The target is the SseB protein N-terminal domain-containing protein from Chloroflexota.

Target sequence, possibly a single domain of the protein: MDDDVHALAAEQGLNLEALHAALAALRMHAGGDIFYVFWLPRGRVGSDNGKKRSRTLLAFPSPDAALGFAQRNRLVHPPDVPRLRLLSLAQLLRAILREPSIVALHLVFDTEDLQSYPPGHLPPGLHLTRADVVRLIGAQP

Starting nanobody, numbered sequentially rather than by an antibody scheme: QLQLVESGGGLVQAGGSMRLSCAASRNVATFIVGWHRQAPGKQRELVAKIARRRTNYADSVKGRFTISRDNTKNTVYLQMNSLKVEDTAVYYCAAYDTLLKESYWGQGTQVTVSS

The two are predicted to dock like this:
Amino acid sequence: MDDDVHALAAEQGLNLEALHAALAALRMHAGGDIFYVFWLPRGRVGSDNGKKRSRTLLAFPSPDAALGFAQRNRLVHPPDVPRLRLLSLAQLLRAILREPSIVALHLVFDTEDLQSYPPGHLPPGLHLTRADVVRLIGAQP
Amino acid sequence: QLQLVESGGGLVQAGGSMRLSCAASRNVATFIVGWHRQAPGKQRELVAKIARRRTNYADSVKGRFTISRDNTKNTVYLQMNSLKVEDTAVYYCAAYDTLLKESYWGQGTQVTVSS
Repeated sequence: MDDDVHALAAEQGLNLEALHAALAALRMHAGGDIFYVFWLPRGRVGSDNGKKRSRTLLAFPSPDAALGFAQRNRLVHPPDVPRLRLLSLAQLLRAILREPSIVALHLVFDTEDLQSYPPGHLPPGLHLTRADVVRLIGAQP
Repeated sequence: QLQLVESGGGLVQAGGSMRLSCAASRNVATFIVGWHRQAPGKQRELVAKIARRRTNYADSVKGRFTISRDNTKNTVYLQMNSLKVEDTAVYYCAAYDTLLKESYWGQGTQVTVSS
């Protein structure tokens, strides 16, 4: 069942076969189809909140990668536990296309080097601006 | 979209070393990033490229030049050792986005090797 892919195609007026091909290419470059994002009512860098501020939506390949990033960047204060939501690539593309405050999607690679990145830096990943997403799937700007 | 800014060029004596930097305006970890050079009267040629897991060098620079990447700074480096007069050229950084099939070029930095 690919309801999210059908919904994305309908929302953007896209040929379904072409969209499947674009998503397959995206999956291959991102290294997966399922990612973890922070679900926060208040928002934070890479997790975020900012309805009135432009932000990058960070998507992690595992809960451990997401939690490690949040811990190293002091985005979590005990006893609070960050809430994670599991999203497919199609859902992530729908999110950035629907939400004007999300100006870029950053799909973090599944690599053991994540702990070596200093706080405040994006981990290695596939970075897509909204314009990049539009070009990838052939959507109207 | 993606901006590339080269730095580190200048004048150096033969046998010397120089390090070029290519600063990208955003993350290029999935791009193929390379250095090209164009000597006066010659066509632009690939010098070195780095992809996610591989590097590749022109035969004329193997063993003397090293390409490397620092993704925390969105920067690609070209370390040039044992420089020769024939290495004199304008060096250009280029990045190729394999997902979107788009190329980006910097404006170049001059390297002059004097004997």

All structures and outcomes described here are a model's predictions, plausible but untested by experiment.

What happens if the binder's Leu100, in the CDR3 loop, becomes a histidine (Leu100His)?

Result: The variant is predicted to bind worse than the starting design, which remains the incumbent, or best design so far. Leu100 rests against the target's Asp132 and Leu136, both in helical structure. The model cannot place the variant reliably, so its contacts are unknown, but a rigid, polar ring may be a poor substitute for leucine beside the hydrophobic Leu136.

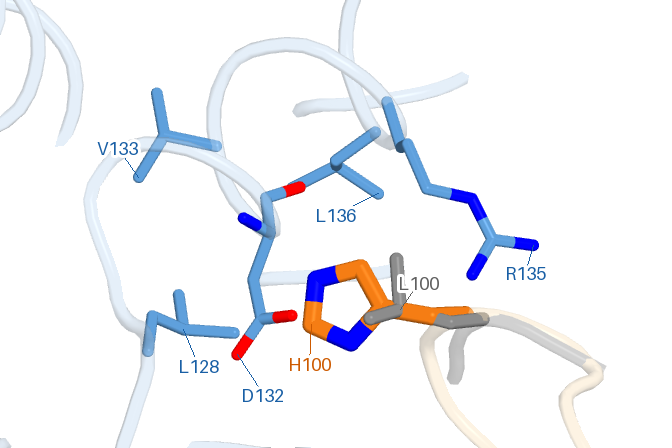
Leu100His laid onto the earlier pose, with the old side chain in gray, the new one in orange and target residues, including Asp132, Arg135 and Leu136, in blue. Dashes in these pictures mark polar contacts in a single prediction; the text goes by what most predictions agree on, which may be fewer bonds.

How does the neighboring CDR3 position respond to an aromatic ring, with Leu99Tyr?

Result: This mutation ranks lower. Leu99 sits among the target's Ala25, Leu26, His29, Leu126 and Leu136, a largely hydrophobic patch where helical and strand residues meet. No dependable pose emerges with tyrosine. Its longer side chain and hydroxyl tip may fit this patch less well than a compact hydrocarbon.

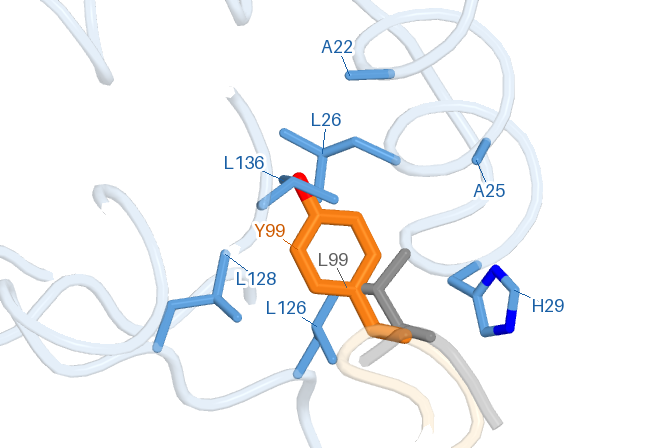
Leu99Tyr superimposed on the earlier pose, among target residues Ala25, Leu26, His29, Leu126 and Leu136.

What if CDR1 and CDR3 each gain a hydrophobic residue, through Asn27Leu/Glu102Trp?

Result: The pair is computed to be unfavorable. In the incumbent, Asn27 touches the target's His106, and Glu102 forms a salt bridge with the target's Arg135. Tryptophan has no charge with which to keep that bridge. Still, the variant's placement is uncertain, and either mutation could be responsible.

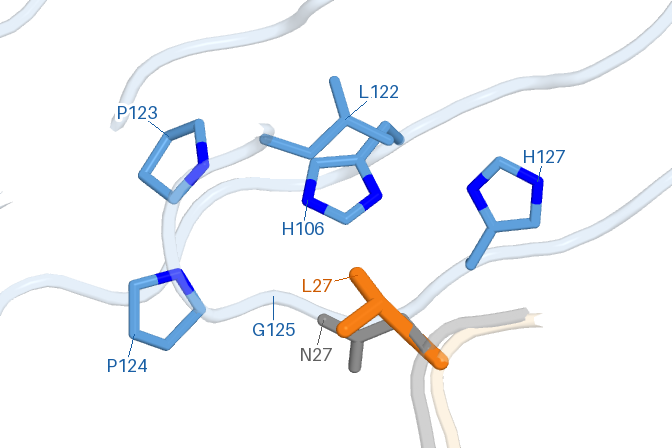
Asn27Leu, with target residues including His106, Pro124 and His127.

Suppose position 27 turns aromatic while position 99 turns polar. How does Asn27Phe/Leu99Asn fare?

Result: The modelled interface deteriorates, and the binder has no well-defined position. Asparagine is close to leucine in size, but its amide would have to shed water to enter the patch around the target's Leu26 and Leu126. That is a plausible cost, although the bulky phenylalanine replacing Asn27 near the target's His106 may also contribute.

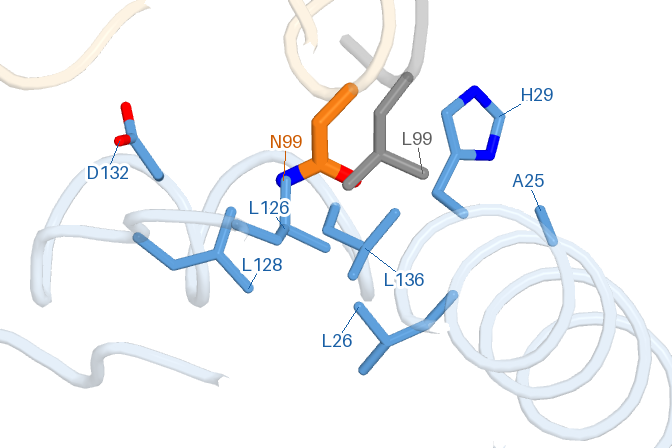
Leu99Asn laid onto the earlier pose, near the target's Leu26, His29, Leu126 and Leu136.

What follows when two charged binder residues become neutral, in Arg54Thr/Glu102Gln?

Result: The pair is predicted to be tolerated, ranking about level with the incumbent, and is not carried forward. Position 54, in CDR2, has no consistent contact with the target as either arginine or threonine. At position 102, glutamine replaces the salt bridge to the target's Arg135 with a hydrogen bond and packing against the same residue. This suggests that a neutral polar partner can serve Arg135 about as well as a charged one.

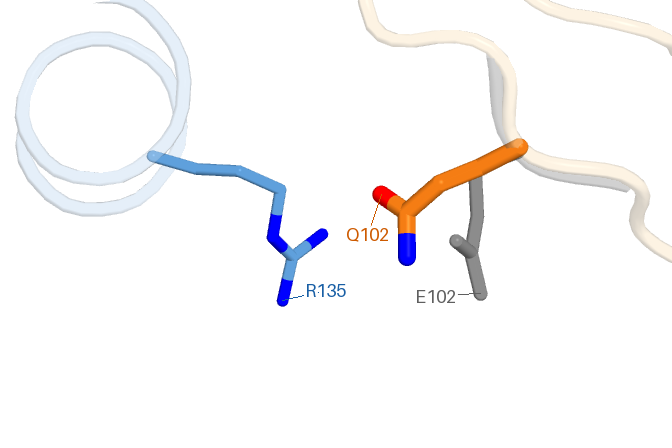
Glu102Gln beside the target's Arg135.

What does a small side chain do at position 99, with Leu99Ser alone?

Result: Serine is predicted to be damaging. There is no trustworthy pose to inspect, but the loss belongs to a single mutation. A short, polar side chain probably cannot fill the space that leucine occupies between the target's Ala25, Leu26, Leu126 and Leu136. Taken with tyrosine, it suggests that this patch is sensitive to both size and polarity.

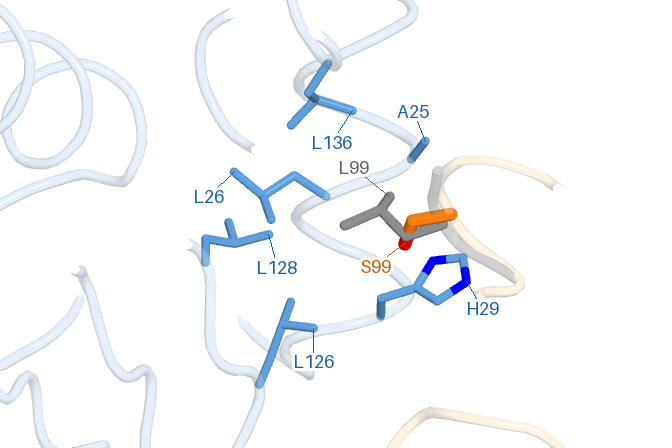
Leu99Ser overlaid on the earlier pose, with the target's Ala25, Leu26, His29, Leu126 and Leu136.

How does an amide fare at position 100, with Leu100Asn?

Result: The variant is predicted to bind worse, and the model does not settle on a placement for it. Asparagine could in principle hydrogen-bond to the target's Asp132, but it offers little nonpolar surface to Leu136. As with histidine, giving up leucine's packing against those two residues may cost more than a polar group can repay.

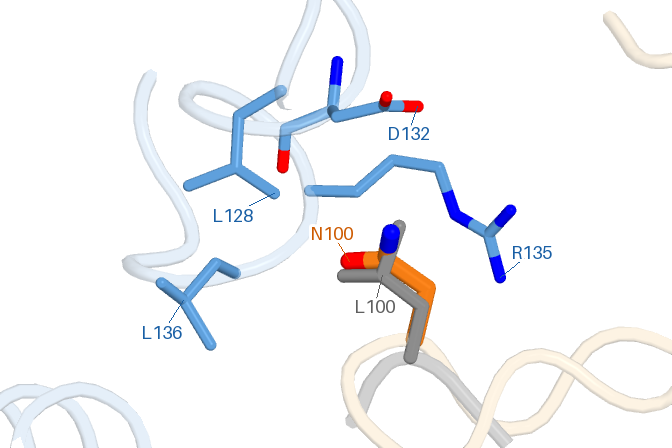
Leu100Asn laid onto the earlier pose, near the target's Leu128, Asp132, Arg135 and Leu136.

And what about leucine's own isomer, in Leu100Ile?

Result: Isoleucine also ranks lower, so the starting design is still the incumbent. The pose is too uncertain to show what becomes of the contacts with the target's Asp132 and Leu136. Isoleucine keeps leucine's size and hydrophobic character but branches one carbon closer to the backbone, so shape appears to matter here as well as chemistry.

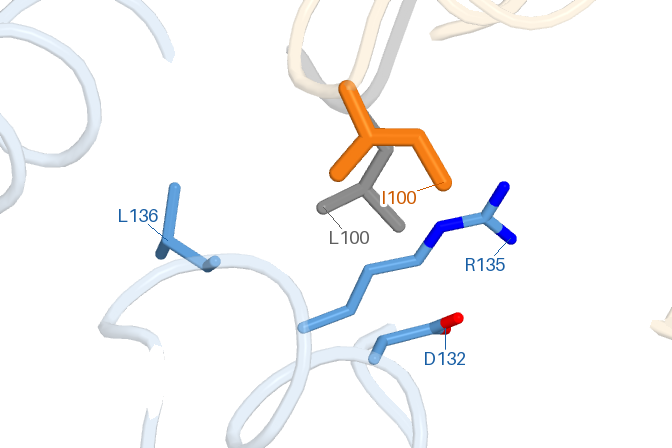
Leu100Ile, with the target's Asp132, Arg135 and Leu136.

What happens when Thr30Gln puts a longer polar side chain into CDR1?

Result: The modelled interface improves greatly, and this variant becomes the incumbent. Thr30 lies against the target's Phe109 and Leu126. Glutamine leaves Phe109, keeps Leu126 and reaches the next strand residue, His127, both touching it and hydrogen-bonding to its backbone. A flexible amide is well suited to pairing with an exposed strand backbone, which may account for part of the gain.

The interface also shifts elsewhere. The binder's Ala29 now meets the target's Phe109 and Pro124, and the binder's Leu100 gains a backbone hydrogen bond with the target's Arg135. Meanwhile, Arg26 in CDR1 loses its salt bridge to the target's Asp132.

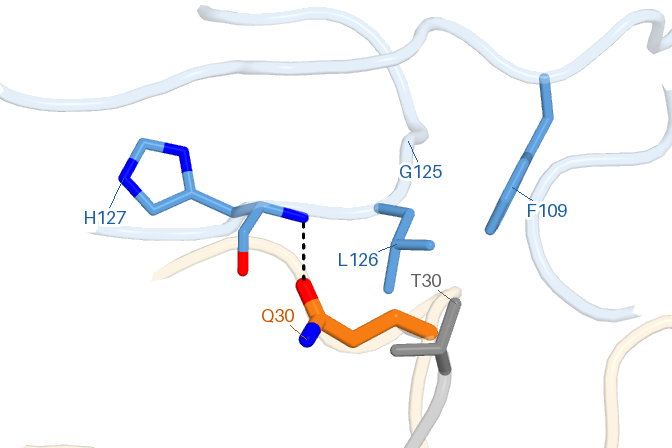
Thr30Gln, with the target's Phe109, Gly125, Leu126 and His127.

With Gln30 in place, what is the effect of changing both CDR3 leucines, as Leu99Asn/Leu100Ile?

Result: This variant ranks far lower than the incumbent and cannot be positioned with any certainty. In the incumbent, Leu99 still fills its hydrophobic patch, while Leu100 lies against the target's Leu128 and Asp132. Both mutations have appeared in lower-ranking variants before. Their shares of the loss cannot be separated, but Gln30 evidently does not compensate for the pair.

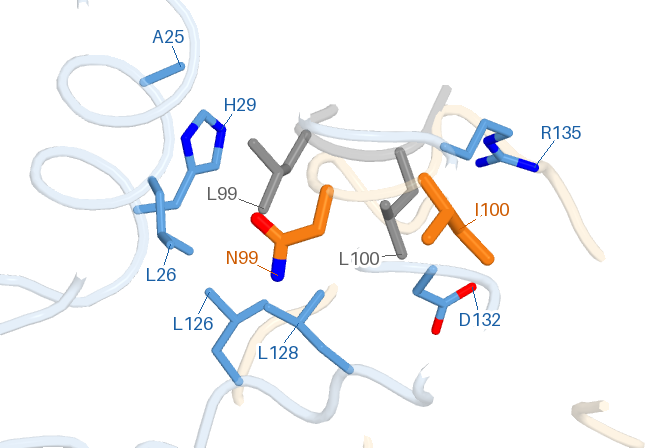
Leu99Asn/Leu100Ile superimposed on the earlier pose, with target residues including Leu26, His29, Leu126, Leu128 and Asp132.

What does an aromatic residue do in CDR2, with Arg52Tyr?

Result: The mutation is computed to be roughly neutral, and the incumbent keeps its arginine. Arg52 leans on the target's Phe109, a loop residue. Tyrosine might be expected to stack with that ring, yet it makes no lasting contact with the target. Since the contact disappears at little cost, it is probably a minor one.

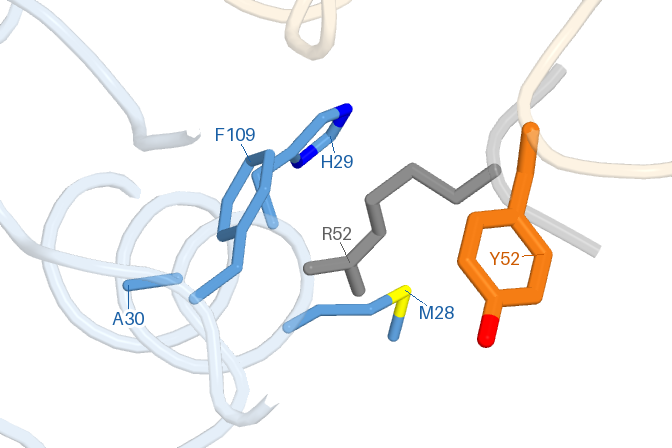
Arg52Tyr, with the target's Met28, His29, Ala30 and Phe109.

Suppose one CDR3 leucine shrinks while the other grows. How does Leu99Ser/Leu100Tyr fare?

Result: It is predicted to bind far worse, with no reliable pose. Serine removes most of the side chain that meets the target's Leu26, Leu126 and Leu136, while tyrosine brings a large ring to the position beside the target's Leu128 and Asp132. Serine was already unfavorable by itself in the starting design, so tyrosine's own effect is unknown, but the added bulk does not rescue the loop.

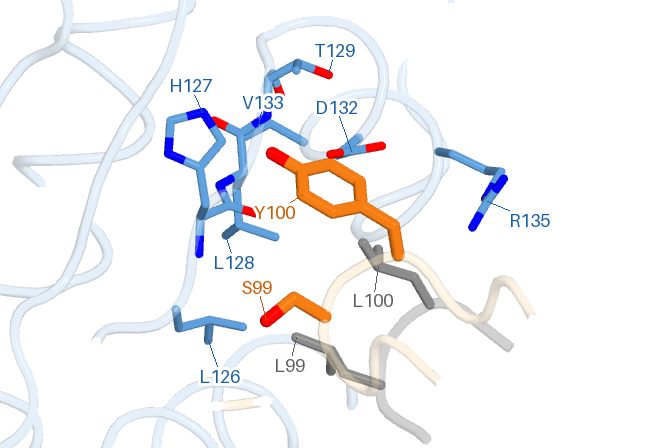
Leu99Ser/Leu100Tyr laid onto the earlier pose, near the target's Leu126, Leu128, Asp132 and Arg135.

How does CDR1 respond to a hydroxyl and a negative charge, in Asn27Ser/Ala29Glu?

Result: The modelled interface deteriorates sharply. In the incumbent, both binder residues touch the target's Pro124, and Ala29 also touches Phe109. A carboxylate would be poorly accommodated against these nonpolar loop residues, which makes glutamate a reasonable suspect. However, the variant's placement is unresolved, and serine may share the blame.

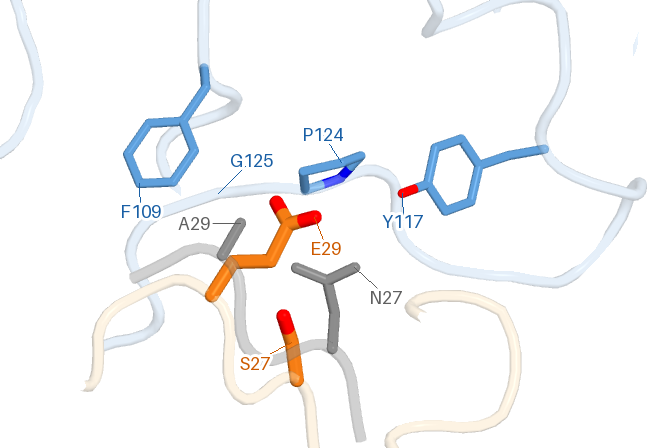
Asn27Ser/Ala29Glu, with the target's Phe109, Tyr117, Pro124 and Gly125.

What if position 29 grows but stays nonpolar, with Ala29Ile?

Result: The mutation is computed to be unfavorable. Isoleucine touches the same target residues as alanine, Phe109 and Pro124, and finds no new partner. Elsewhere, the binder's framework residue Asn71 loses its contact with Pro124, and the binder's Leu100 loses its backbone hydrogen bond with the target's Arg135. The extra bulk may nudge the nanobody out of its earlier seat.

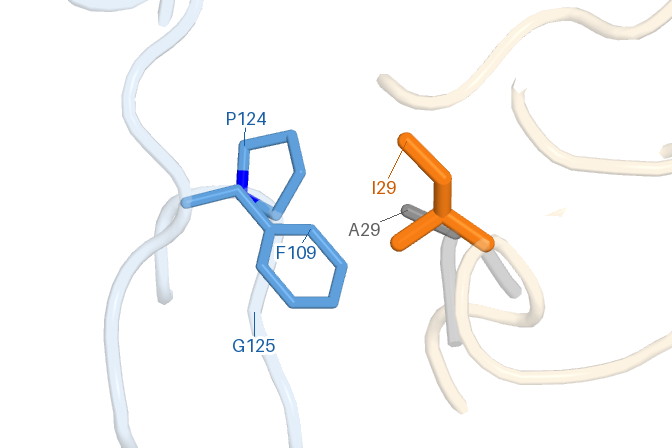
Ala29Ile beside the target's Phe109, Pro124 and Gly125.

What comes of shortening position 30 and enlarging its CDR1 neighbor, through Gln30Ser/Phe31Trp?

Result: The pair is predicted to be advantageous, and both mutations pass into a new incumbent. Serine keeps the contact with the target's Leu126 but gives up glutamine's hold on His127. Other CDR1 residues take over: Asn27 now rests against His127, and Arg26 hydrogen-bonds to the His127 backbone while regaining its salt bridge with the target's Asp132.

In exchange, the binder loses the contacts of Ala29 with the target's Phe109 and of Asn71 with the target's Pro124, along with Leu100's backbone hydrogen bond to the target's Arg135. Neither phenylalanine nor tryptophan at position 31 engages the target consistently, so any effect there is presumably indirect, perhaps through the shape of the loop. This trial cannot assign the gain to either mutation.

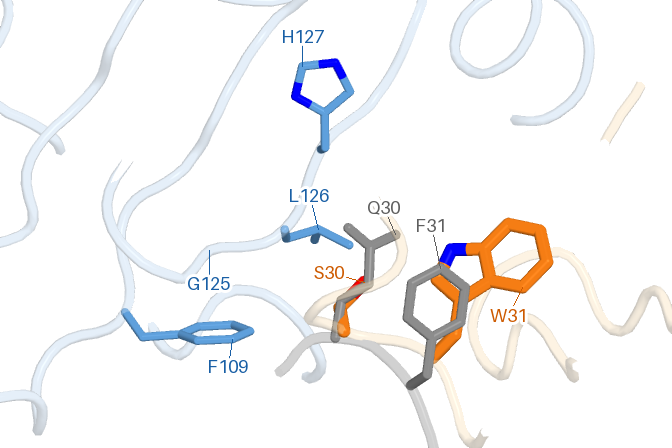
Gln30Ser/Phe31Trp, with the target's Phe109, Gly125, Leu126 and His127.

What does adding a methyl group at position 30 do, with Ser30Thr?

Result: The variant ranks far lower, and serine stays. Threonine keeps the contact with the target's Leu126 and adds one with Phe109, but CDR3 loosens. The binder's Thr98 and Leu99 both lose backbone hydrogen bonds with the target's His29, and Leu99 no longer reaches Leu126.

Both the longer glutamine and the shorter serine have now outranked threonine, so size alone is an unlikely explanation. More plausibly, threonine's branch next to the backbone changes how CDR1 sits, and CDR3 is displaced in turn. Trp31 is still present, so it cannot sustain the predicted gain by itself.

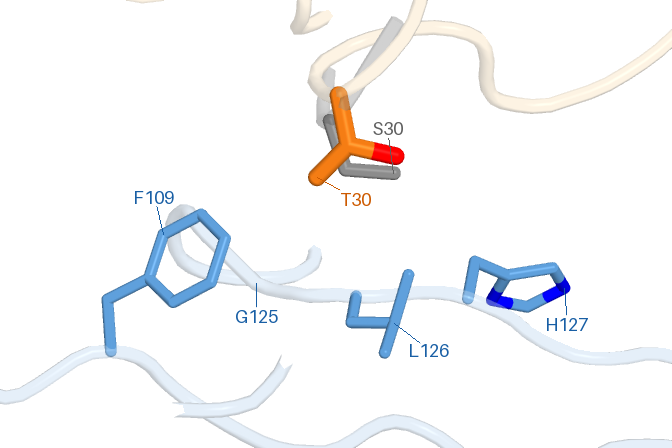
Ser30Thr, with the target's Phe109, Gly125, Leu126 and His127.

The best design overall differs from the start by Thr30Ser/Phe31Trp. It ranks far higher than the starting nanobody, and its interface is modelled with confidence.

Final sequence: QLQLVESGGGLVQAGGSMRLSCAASRNVASWIVGWHRQAPGKQRELVAKIARRRTNYADSVKGRFTISRDNTKNTVYLQMNSLKVEDTAVYYCAAYDTLLKESYWGQGTQVTVSS

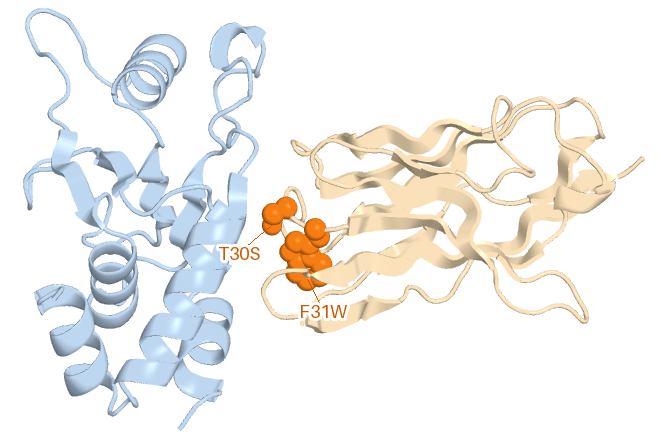
The whole final complex, with the target in pale blue, the binder in pale orange and the side chains that differ from the start, Ser30 and Trp31, as orange spheres.

What, then, does this target want from a binder? The predictions favor a CDR3 built on two leucines. Leu99 fills the patch formed by the target's Ala25, Leu26, His29, Leu126 and Leu136, and Leu100 lies along the target's helix at Asp132, Arg135 and Leu136. Polar residues flank them: Thr98 hydrogen-bonds to the target's His29, and Glu102 pairs with the target's Arg135, where glutamine also appears acceptable.

In CDR1, the predictions favor a polar side chain at position 30 with no branch next to the backbone, either glutamine or, ranking higher, serine accompanied by Trp31. They also favor a small residue at position 29. In the best design, Arg26 and Asn27 engage the target's strand at His127, and Arg26 also pairs with Asp132. The target's loops are met by the binder's Arg52 at Phe109, Arg53 at Thr111 and framework Thr72 at Tyr117 and His121. Of these, Arg52 appears replaceable and the other two are untested.

The predictions argue against replacing either CDR3 leucine, even with isoleucine at position 100, and against threonine at position 30 or added bulk at position 29. They may also disfavor a charge at position 29, tryptophan at position 102 and replacements for Asn27, although those appear only in combination with other mutations.